# An antibody Fv against a DUF559 domain

The surface covered by this antibody Fv is formed mostly by helices and loops, and mixes arginines with acidic residues and a small nonpolar patch. It belongs to a DUF559 domain-containing protein from Betaproteobacteria, of which the sequence shown may be a single domain. All structures and outcomes below were computed, and none was tested experimentally.

Target: MQRISPQSRNFSRQLRSKMTDAESHLWRRLRGRQIDGLKFRRQHPVGKFILDFACIEVKLAIEVHGGQHGELLTSDRTRTEWLEQQGWKILRFWNNEVLQNTGDVVEQIHRTITVSLNLNTPSP

Starting Fv: VH: QVQLVQSGAEVKKPGASVKVSCKASGYTFTDFMIHWVRQAPGQGLEYMGWINPNNGNSNYAQKFQGRVTMTRDTSISTVYMEVRRLRSDDTAVYYCATEVDDEDVWGQGTLVTVSS VL: DIVMTQSPSSLSASVGDRVTITCRASQNILKYLHWYQHEPGKAPKLLIYAASSLYGGVTSRFSGSGSGTDFTLTISTLQPEDFATYYCLQNLYFPDTFGGGTKVDIK

Folding the sequences together gives this model.
């Protein structure tokens, strides 16, 4: 189990008070265990990275970006590779996608969780 | 405890404007959106839109576009909702609401009466 | 906008009755359907969120079910304090939209 560093914890507190419109919009659907009773957390630190939203139980990270589609930086690829080595699944959405197509975004998250739960359930 | 306290009842003439305040306490004001809902006499609840207190951005249901403006003052943890060019069918109780962690919190409501 | 069709628009019932209220969404809203109780002069009170989850502090006489487009609120044993108007709300798609309401009156 990876523990949250004091520096990451403090940074996470600051970021939790700074949600964008898209992040606030999406959090409204993730909070309160509304997806299969699973708890999502905001601004969750993992190693040296801070995840926009995280469900620890299924190791799902959700990231909301303001840039154009296809502007993936090398640091984003390195971040993804490291997180995947730690067992995390990463979903990324653009701000306008979250704001304009909220239902589709939430449905994709739900499907991803369903797949994760089925893979963790013993076969009969 | 999370609380939303609204300004008092108002009586206005058609064509005027009204500005209702909603003061938040008991949580970090800038962390959560505030929504506005109204109910005209004998009618159901009607969603108006939201404001993000962190940046002041807002979005309104189509019916209210162009007549409603939401603003905030972070120094006093207060949002404002203004309806311009009031008509008699804007007579309603106006509520602010927020969803803080696992709490669903509503203001007490503000009656706005529009009469000639 | 998502249209929420709530029925019945009103009903009369006695204390002790089982009451069932339905809500239909004009498109799939998954489980993002919430039930509110409202008395004039008071703020709306959340009862059930995410179709079937009981909000904290709400009596277990209230229950919800459904997903997709068809949803039901049930009051298992109606009490005097339950005479109110009930609204469903969807919040998956902007703007949030309420059903037309169901007024539950004493018989």
């Amino acid at each position: 189990m990876q523990r949250i560093s004091p520096q990451s914890r403090n940074f996470s507190r600051q970021l939790r008070s700074k949600m964008t419109d898209a992040e606030s919009h999406l959090w409204r659907r993730l909070r309160g265990r509304q997806i299969d009773g699973l708890k999502f957390r905001r601004q969750h630190p993992v190693g040296k990275f801070i995840l926009d939203f995280a469900c620890i139980e299924v190791k799902l990270a959700i990231e909301v970006h303001g840039g154009q589609h296809g502007e993936l930086l090398t640091s984003d690829r390195t971040r993804t590779e490291w997180l995947e080595q730690q067992g995390w699944k990463i979903l990324r959405f653009w701000n306008n996608e979250v704001l304009q197509n909220t239902g589709d975004v939430v449905e994709q998250i739900h499907r991803t969780i369903t797949v994760s739960l089925n893979l963790n359930t013993p076969s009969p | 405890q999370v609380q939303l306290v609204q300004s008092g009842a108002e009586v206005k003439k058609p064509g005027a404007s009204v500005k209702v305040s909603c003061k938040a306490s008991g949580y970090t004001f800038t962390d959560f959106m505030i929504h506005w809902v109204r109910q005209a006499p004998g009618q159901g609840l009607e969603y108006m839109g939201w404001i993000n207190p962190n940046n002041g951005n807002s979005n309104y249901a189509q019916k209210f576009q162009g007549r409603v403006t939401m603003t905030r003052d972070t120094s006093i943890s207060t949002v404002y909702m203004e309806v311009r060019r009031l008509r008699s069918d804007d007579t309603a109780v106006y509520y602010c609401a927020t969803e803080v962690d696992d709490e669903d919190v509503w203001g007490q409501g503000t009656l706005v009466t529009v009469s000639s | 906008d998502i249209v929420m069709t709530q029925s019945p628009s009103s009903l009369s019932a006695s204390v002790g009755d089982r009451v069932t209220i339905t809500c239909r969404a004009s498109q799939n809203i998954l489980k993002y359907l919430h039930w509110y109780q409202h008395e004039p002069g008071k703020a709306p009170k959340l009862l059930i969120y995410a179709a079937s989850s009981l909000y904290g502090g709400v009596t277990s006489r209230f229950s919800g079910s459904g997903s997709g487009t068809d949803f039901t609120l049930t009051i298992s044993t109606l009490q005097p304090e339950d005479f109110a108007t009930y609204y469903c709300l969807q919040n998956l798609y902007f703007p949030d939209t309420f059903g037309g309401g169901t007024k539950v009156d004493i018989k």

Residues are numbered sequentially along each chain. Each round was made from, and compared with, the baseline, the best design up to that point.

## CDR-H3 and CDR-L1

In round 1, heavy-chain D101S and light-chain H34A ranked far worse. Heavy-chain D101, in CDR-H3, had hydrogen-bonded to target R31 through its backbone, while light-chain H34, in CDR-L1, only grazed target Q34. The variant could not be placed reliably, and those modest contacts did not explain why.

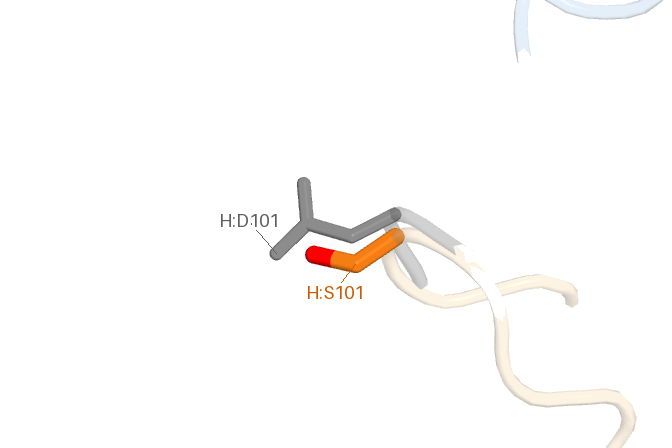
Heavy-chain D101S, with no target residue near enough to draw; close-ups show old side chains in gray, new ones in orange and target residues in blue. These views use one predicted model apiece and draw its polar contacts as dashes; the text goes by what most predictions agree on, which may be fewer bonds.

Round 2 paired heavy-chain D101M with light-chain L30F, and predicted binding was about unchanged. Methionine kept the backbone bond to target R31, suggesting that the acid was dispensable. The CDR-L1 phenylalanine packed against target E107, which leucine had only brushed, and light-chain L92 gained contacts with target R29 and T102. The baseline stayed.

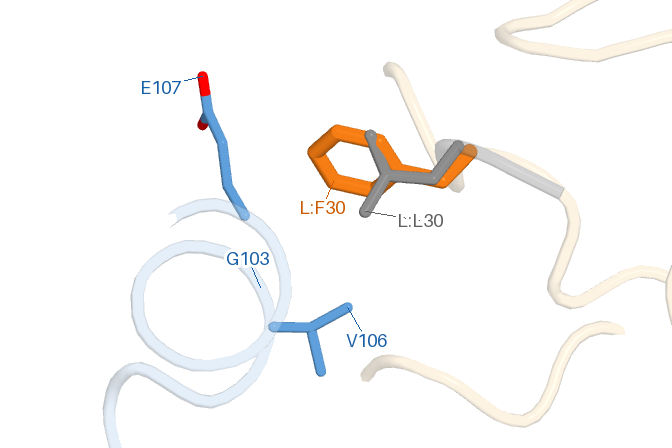
Light-chain L30F beside target G103, V106 and E107.

Heavy-chain E99Y, in round 3, was predicted to weaken binding greatly. This CDR-H3 glutamate had lain against target R28 and R31 and formed salt bridges with them. With a bulky, neutral tyrosine there, no dependable pose emerged, probably because the arginines had lost their countercharge.

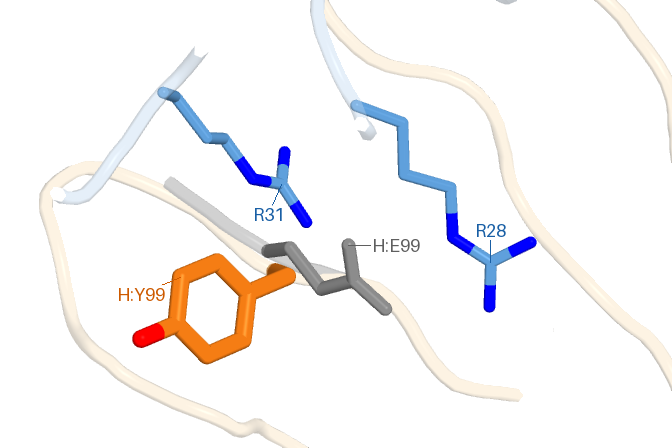
Heavy-chain E99Y with target R28 and R31.

## CDR-L1, CDR-L3 and CDR-H2

Round 4 introduced light-chain Y32S/N91V and came out far behind in the prediction. The CDR-L1 tyrosine had hydrogen-bonded to the backbone of target R29 and packed against R29, Q34 and V106. The CDR-L3 asparagine had rested on target R28, its backbone bonding to R29. The variant's position was uncertain; serine's short reach was a plausible cause, though the changes were not separated.

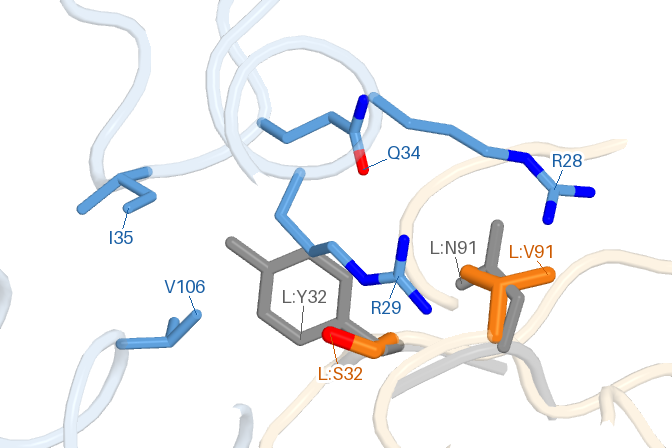
Light-chain Y32S/N91V among target R28, R29, Q34 and V106.

For heavy-chain N52K/N57G, in round 5, predicted binding was much weaker. Both CDR-H2 asparagines had hydrogen-bonded to target D21, and the complex could not be modelled confidently without them. Although lysine complements aspartate in charge, short amides may have suited the geometry better, and glycine offered no side chain at all.

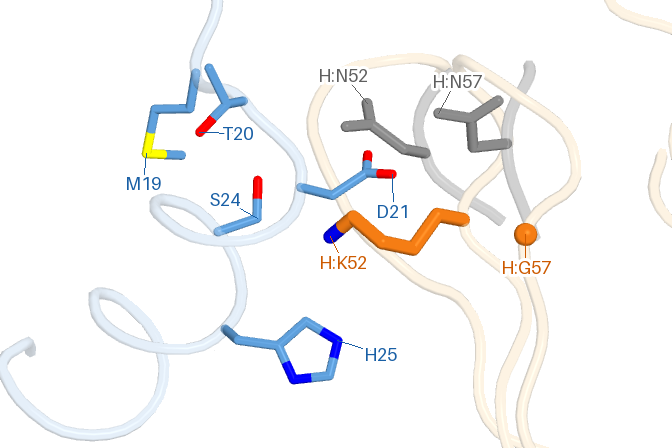
Heavy-chain N52K/N57G near target T20, D21 and S24.

Round 6, heavy-chain T30E with light-chain Y32D, was expected to reduce affinity sharply. The CDR-H1 threonine had made no consistent contact, so the lost tyrosine ring was the likelier, though unproven, cause. A small, charged aspartate is a poor substitute against target V106, and no reliable binding mode was found.

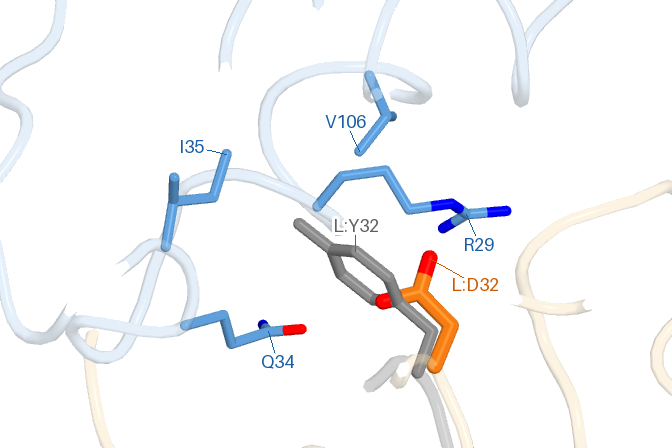
Light-chain Y32D facing target R29, Q34 and V106.

Round 7 brought light-chain N91T/Y93E, which ranked better and became the baseline. In CDR-L3, threonine preserved the packing on target R28 and the backbone bond to R29. Glutamate hydrogen-bonded to the backbone of target G103, where tyrosine had simply packed. A carboxylate can accept a bond from an exposed backbone amide, which may have helped, but neither change was tested alone.

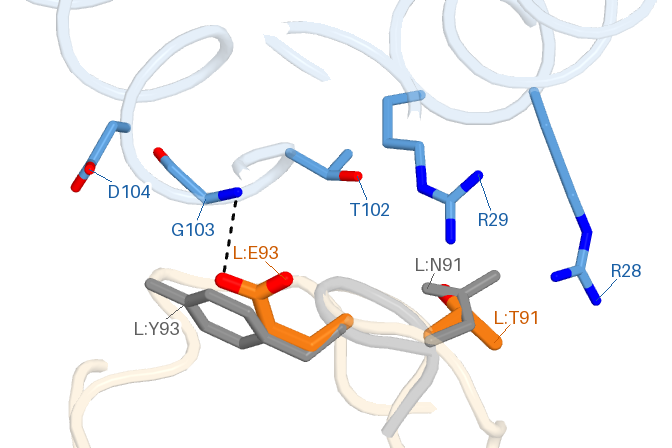
Light-chain N91T/Y93E with target R28, R29 and G103.

## CDR-H1 and CDR-L1

In round 8, heavy-chain F32D was expected to enhance affinity and was carried forward. The CDR-H1 phenylalanine had scarcely reached target R42, whereas aspartate formed a salt bridge with it. The backbone of neighboring heavy-chain D31 also gained a hydrogen bond to that arginine. The benefit probably came from engaging a positive charge the Fv had left largely unused.

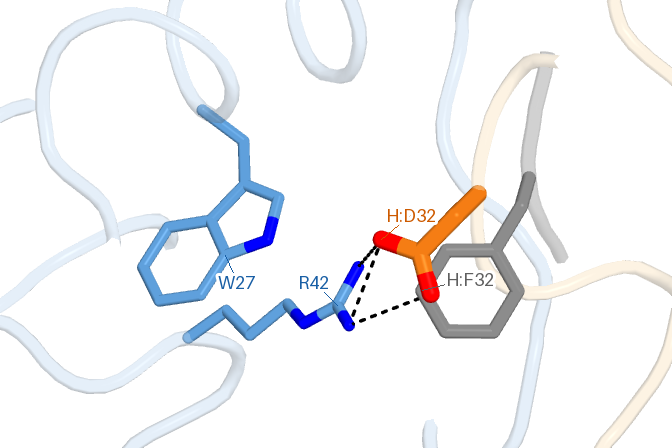
Heavy-chain F32D beside target W27 and R42.

Heavy-chain T30V with light-chain Y32V, in round 9, came out behind in the prediction. The heavy-chain valine packed on target S17, which threonine had only skimmed, and light-chain framework residue Y49 picked up packing on target Q34. The light-chain valine, however, retained none of the tyrosine's contacts, a loss that seemed to outweigh these additions.

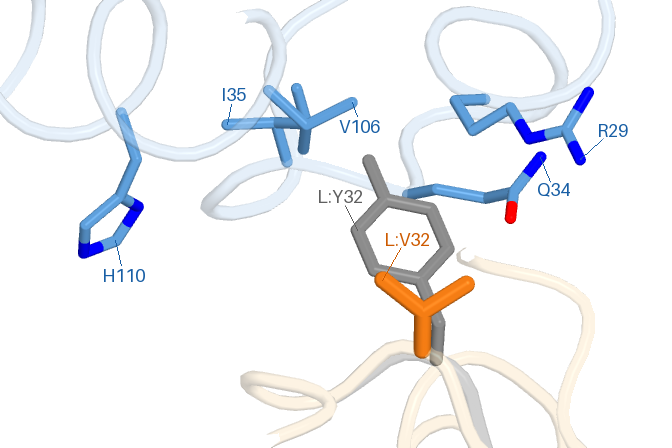
Light-chain Y32V opposite target R29, Q34 and V106.

Round 10, heavy-chain D32P, ranked about level with the baseline and was not adopted. Proline made no lasting target contact, but heavy-chain D31 exchanged its backbone bond to target R42 for a salt bridge. Either CDR-H1 position could apparently supply the acid.

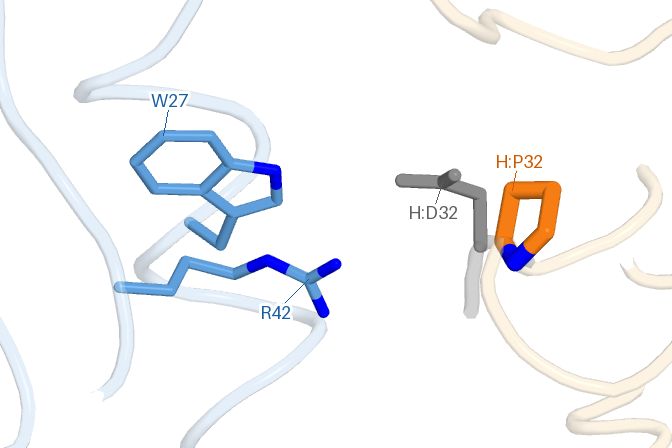
Heavy-chain D32P with target W27 and R42.

Light-chain Y32R, alone in round 11, was predicted to weaken binding severely. The tyrosine's contacts with target R29, Q34 and V106 gave way to an uncertain pose. Arginine is long but brings positive charge near target R29. Taken with the serine, aspartate and valine variants, this suggested a need for tyrosine's broad ring and hydroxyl.

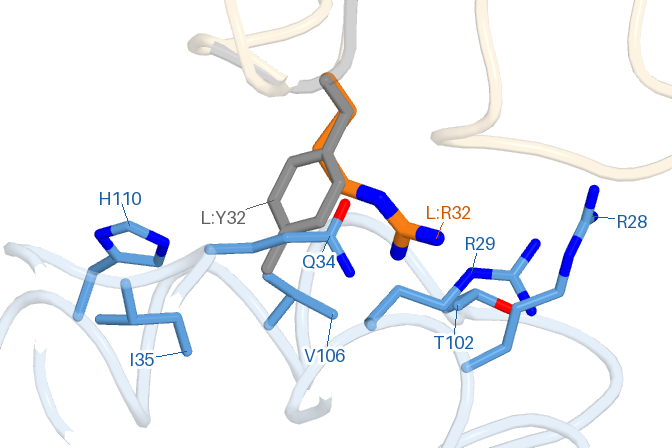
Light-chain Y32R, laid onto the earlier design's pose, near target R29, Q34 and V106.

## Around target R28 and D21

In round 12, light-chain D96N ranked far worse. The CDR-L3 aspartate had formed a salt bridge with target R28, while asparagine made only glancing contact with R28 and R29. Since the two side chains are almost the same size, the negative charge was probably what mattered.

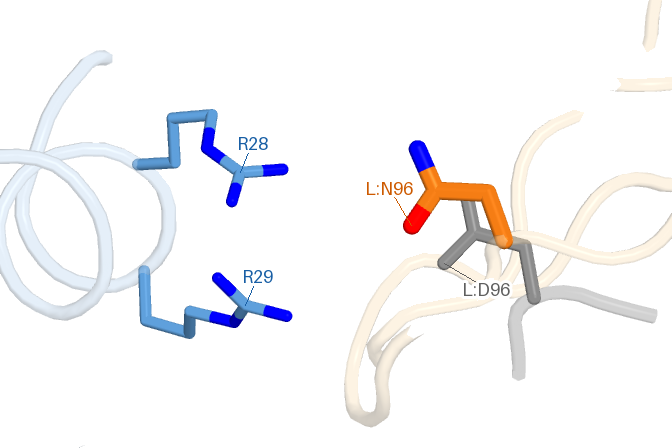
Light-chain D96N beside target R28 and R29.

With heavy-chain M33Y/E99D, in round 13, predicted binding was far weaker. The CDR-H1 methionine had packed on target D21 and S24; tyrosine still met S24 but hydrogen-bonded to the D21 backbone. The shorter CDR-H3 acid paired with target R31 instead of R28. Heavy-chain D32 also lost its salt bridge to target R42, and heavy-chain W50 its packing on target D21. Added bulk, reduced reach or both may have shifted the heavy chain.

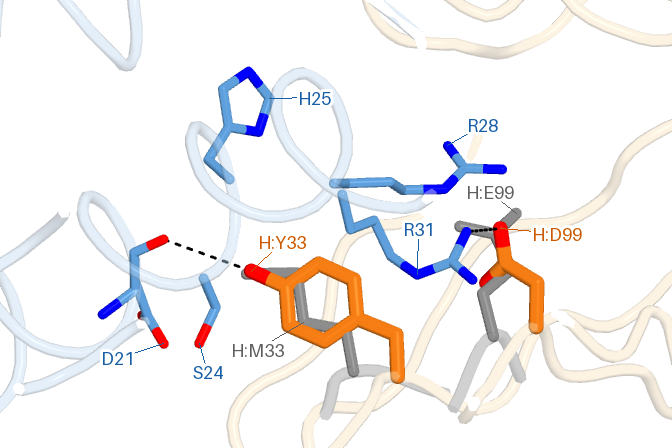
Heavy-chain M33Y/E99D with target D21, S24, R28 and R31.

## The rim of the interface

Round 14 combined heavy-chain D31Y/E103G, left predicted binding essentially unaltered and was not kept. The CDR-H1 tyrosine retained the backbone bond to target R42, packed on R16 and S17, and hydrogen-bonded to the backbone of R13. In CDR-H3, glycine was as marginal to target R31 as glutamate had been. The contacts did not reveal why the wider footprint brought no gain.

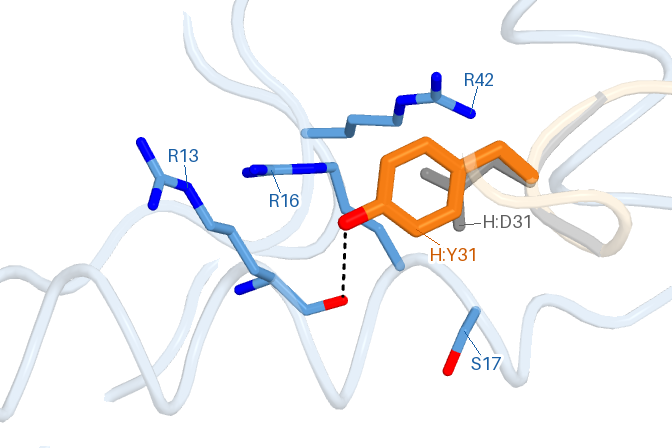
Heavy-chain D31Y near target R13, R16, S17 and R42.

Light-chain F94R, in round 15, was expected to reduce affinity. The CDR-L3 phenylalanine had lightly touched target H25 and R29. Arginine packed on target H25 and L99 and hydrogen-bonded to the L99 backbone. These additions did not account for the decline, though extra positive charge near an arginine-rich surface may have been unfavorable.

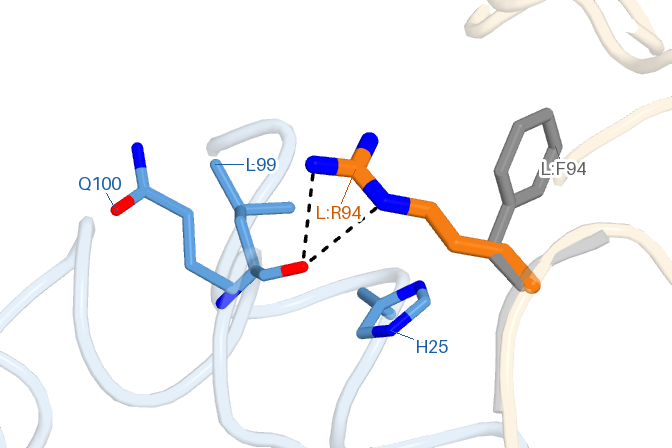
Light-chain F94R with target H25, L99 and Q100.

Round 16, light-chain E93K, came out behind in the prediction. The glutamate's hydrogen bond to the backbone of target G103 disappeared, and lysine only brushed target R29. Lysine cannot accept such a bond and reverses the charge, supporting a role for the acid introduced in round 7.

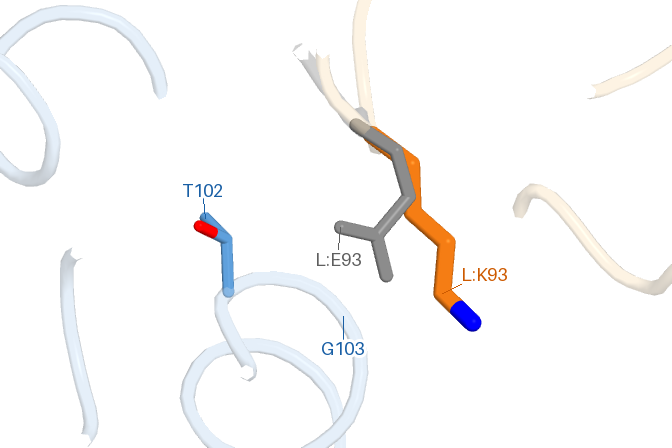
Light-chain E93K beside target T102 and G103.

## The resulting Fv and the target's preferences

The best design was the baseline set in round 8, carrying heavy-chain F32D and light-chain N91T/Y93E. It ranked far better than the starting Fv, and its interface was modelled with confidence.

Final Fv: VH: QVQLVQSGAEVKKPGASVKVSCKASGYTFTDDMIHWVRQAPGQGLEYMGWINPNNGNSNYAQKFQGRVTMTRDTSISTVYMEVRRLRSDDTAVYYCATEVDDEDVWGQGTLVTVSS VL: DIVMTQSPSSLSASVGDRVTITCRASQNILKYLHWYQHEPGKAPKLLIYAASSLYGGVTSRFSGSGSGTDFTLTISTLQPEDFATYYCLQTLEFPDTFGGGTKVDIK

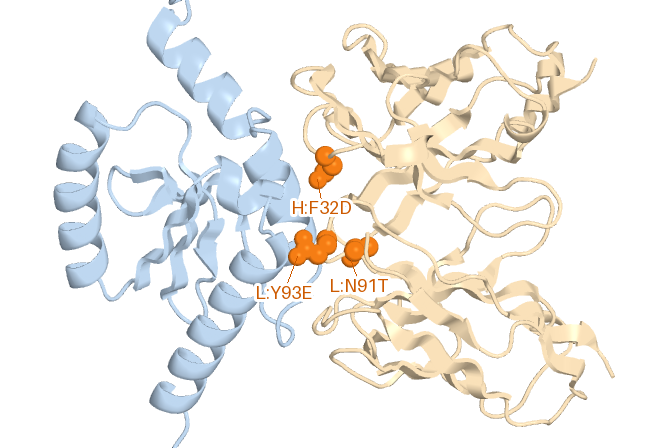
The final complex, with the target in pale blue, the Fv in pale orange and side chains that differ from the start as orange spheres.

The predictions favored acids placed against the target's arginines. Target R28 was central, forming salt bridges with heavy-chain E99 and light-chain D96 and contacting heavy-chain H35 and light-chain T91. Target R42 appeared to want an aspartate at heavy-chain position 32 or 31, and the backbone of target G103 suited a glutamate at light-chain position 93.

They also favored tyrosine at light-chain position 32, spanning target R29, Q34 and V106, with light-chain L30 and L92 covering the nearby nonpolar patch. Target D21 was best served, among the variants tried, by the amides of heavy-chain N52, N55 and N57, alongside packing from heavy-chain M33 and W50.

The changes to avoid were neutralizing either acidic partner of target R28, replacing light-chain Y32, and putting positive charge at light-chain position 93 or 94. The paired substitutions that disturbed the residues around target D21 also fared poorly. Additional contacts at the rim did not by themselves signal stronger predicted binding.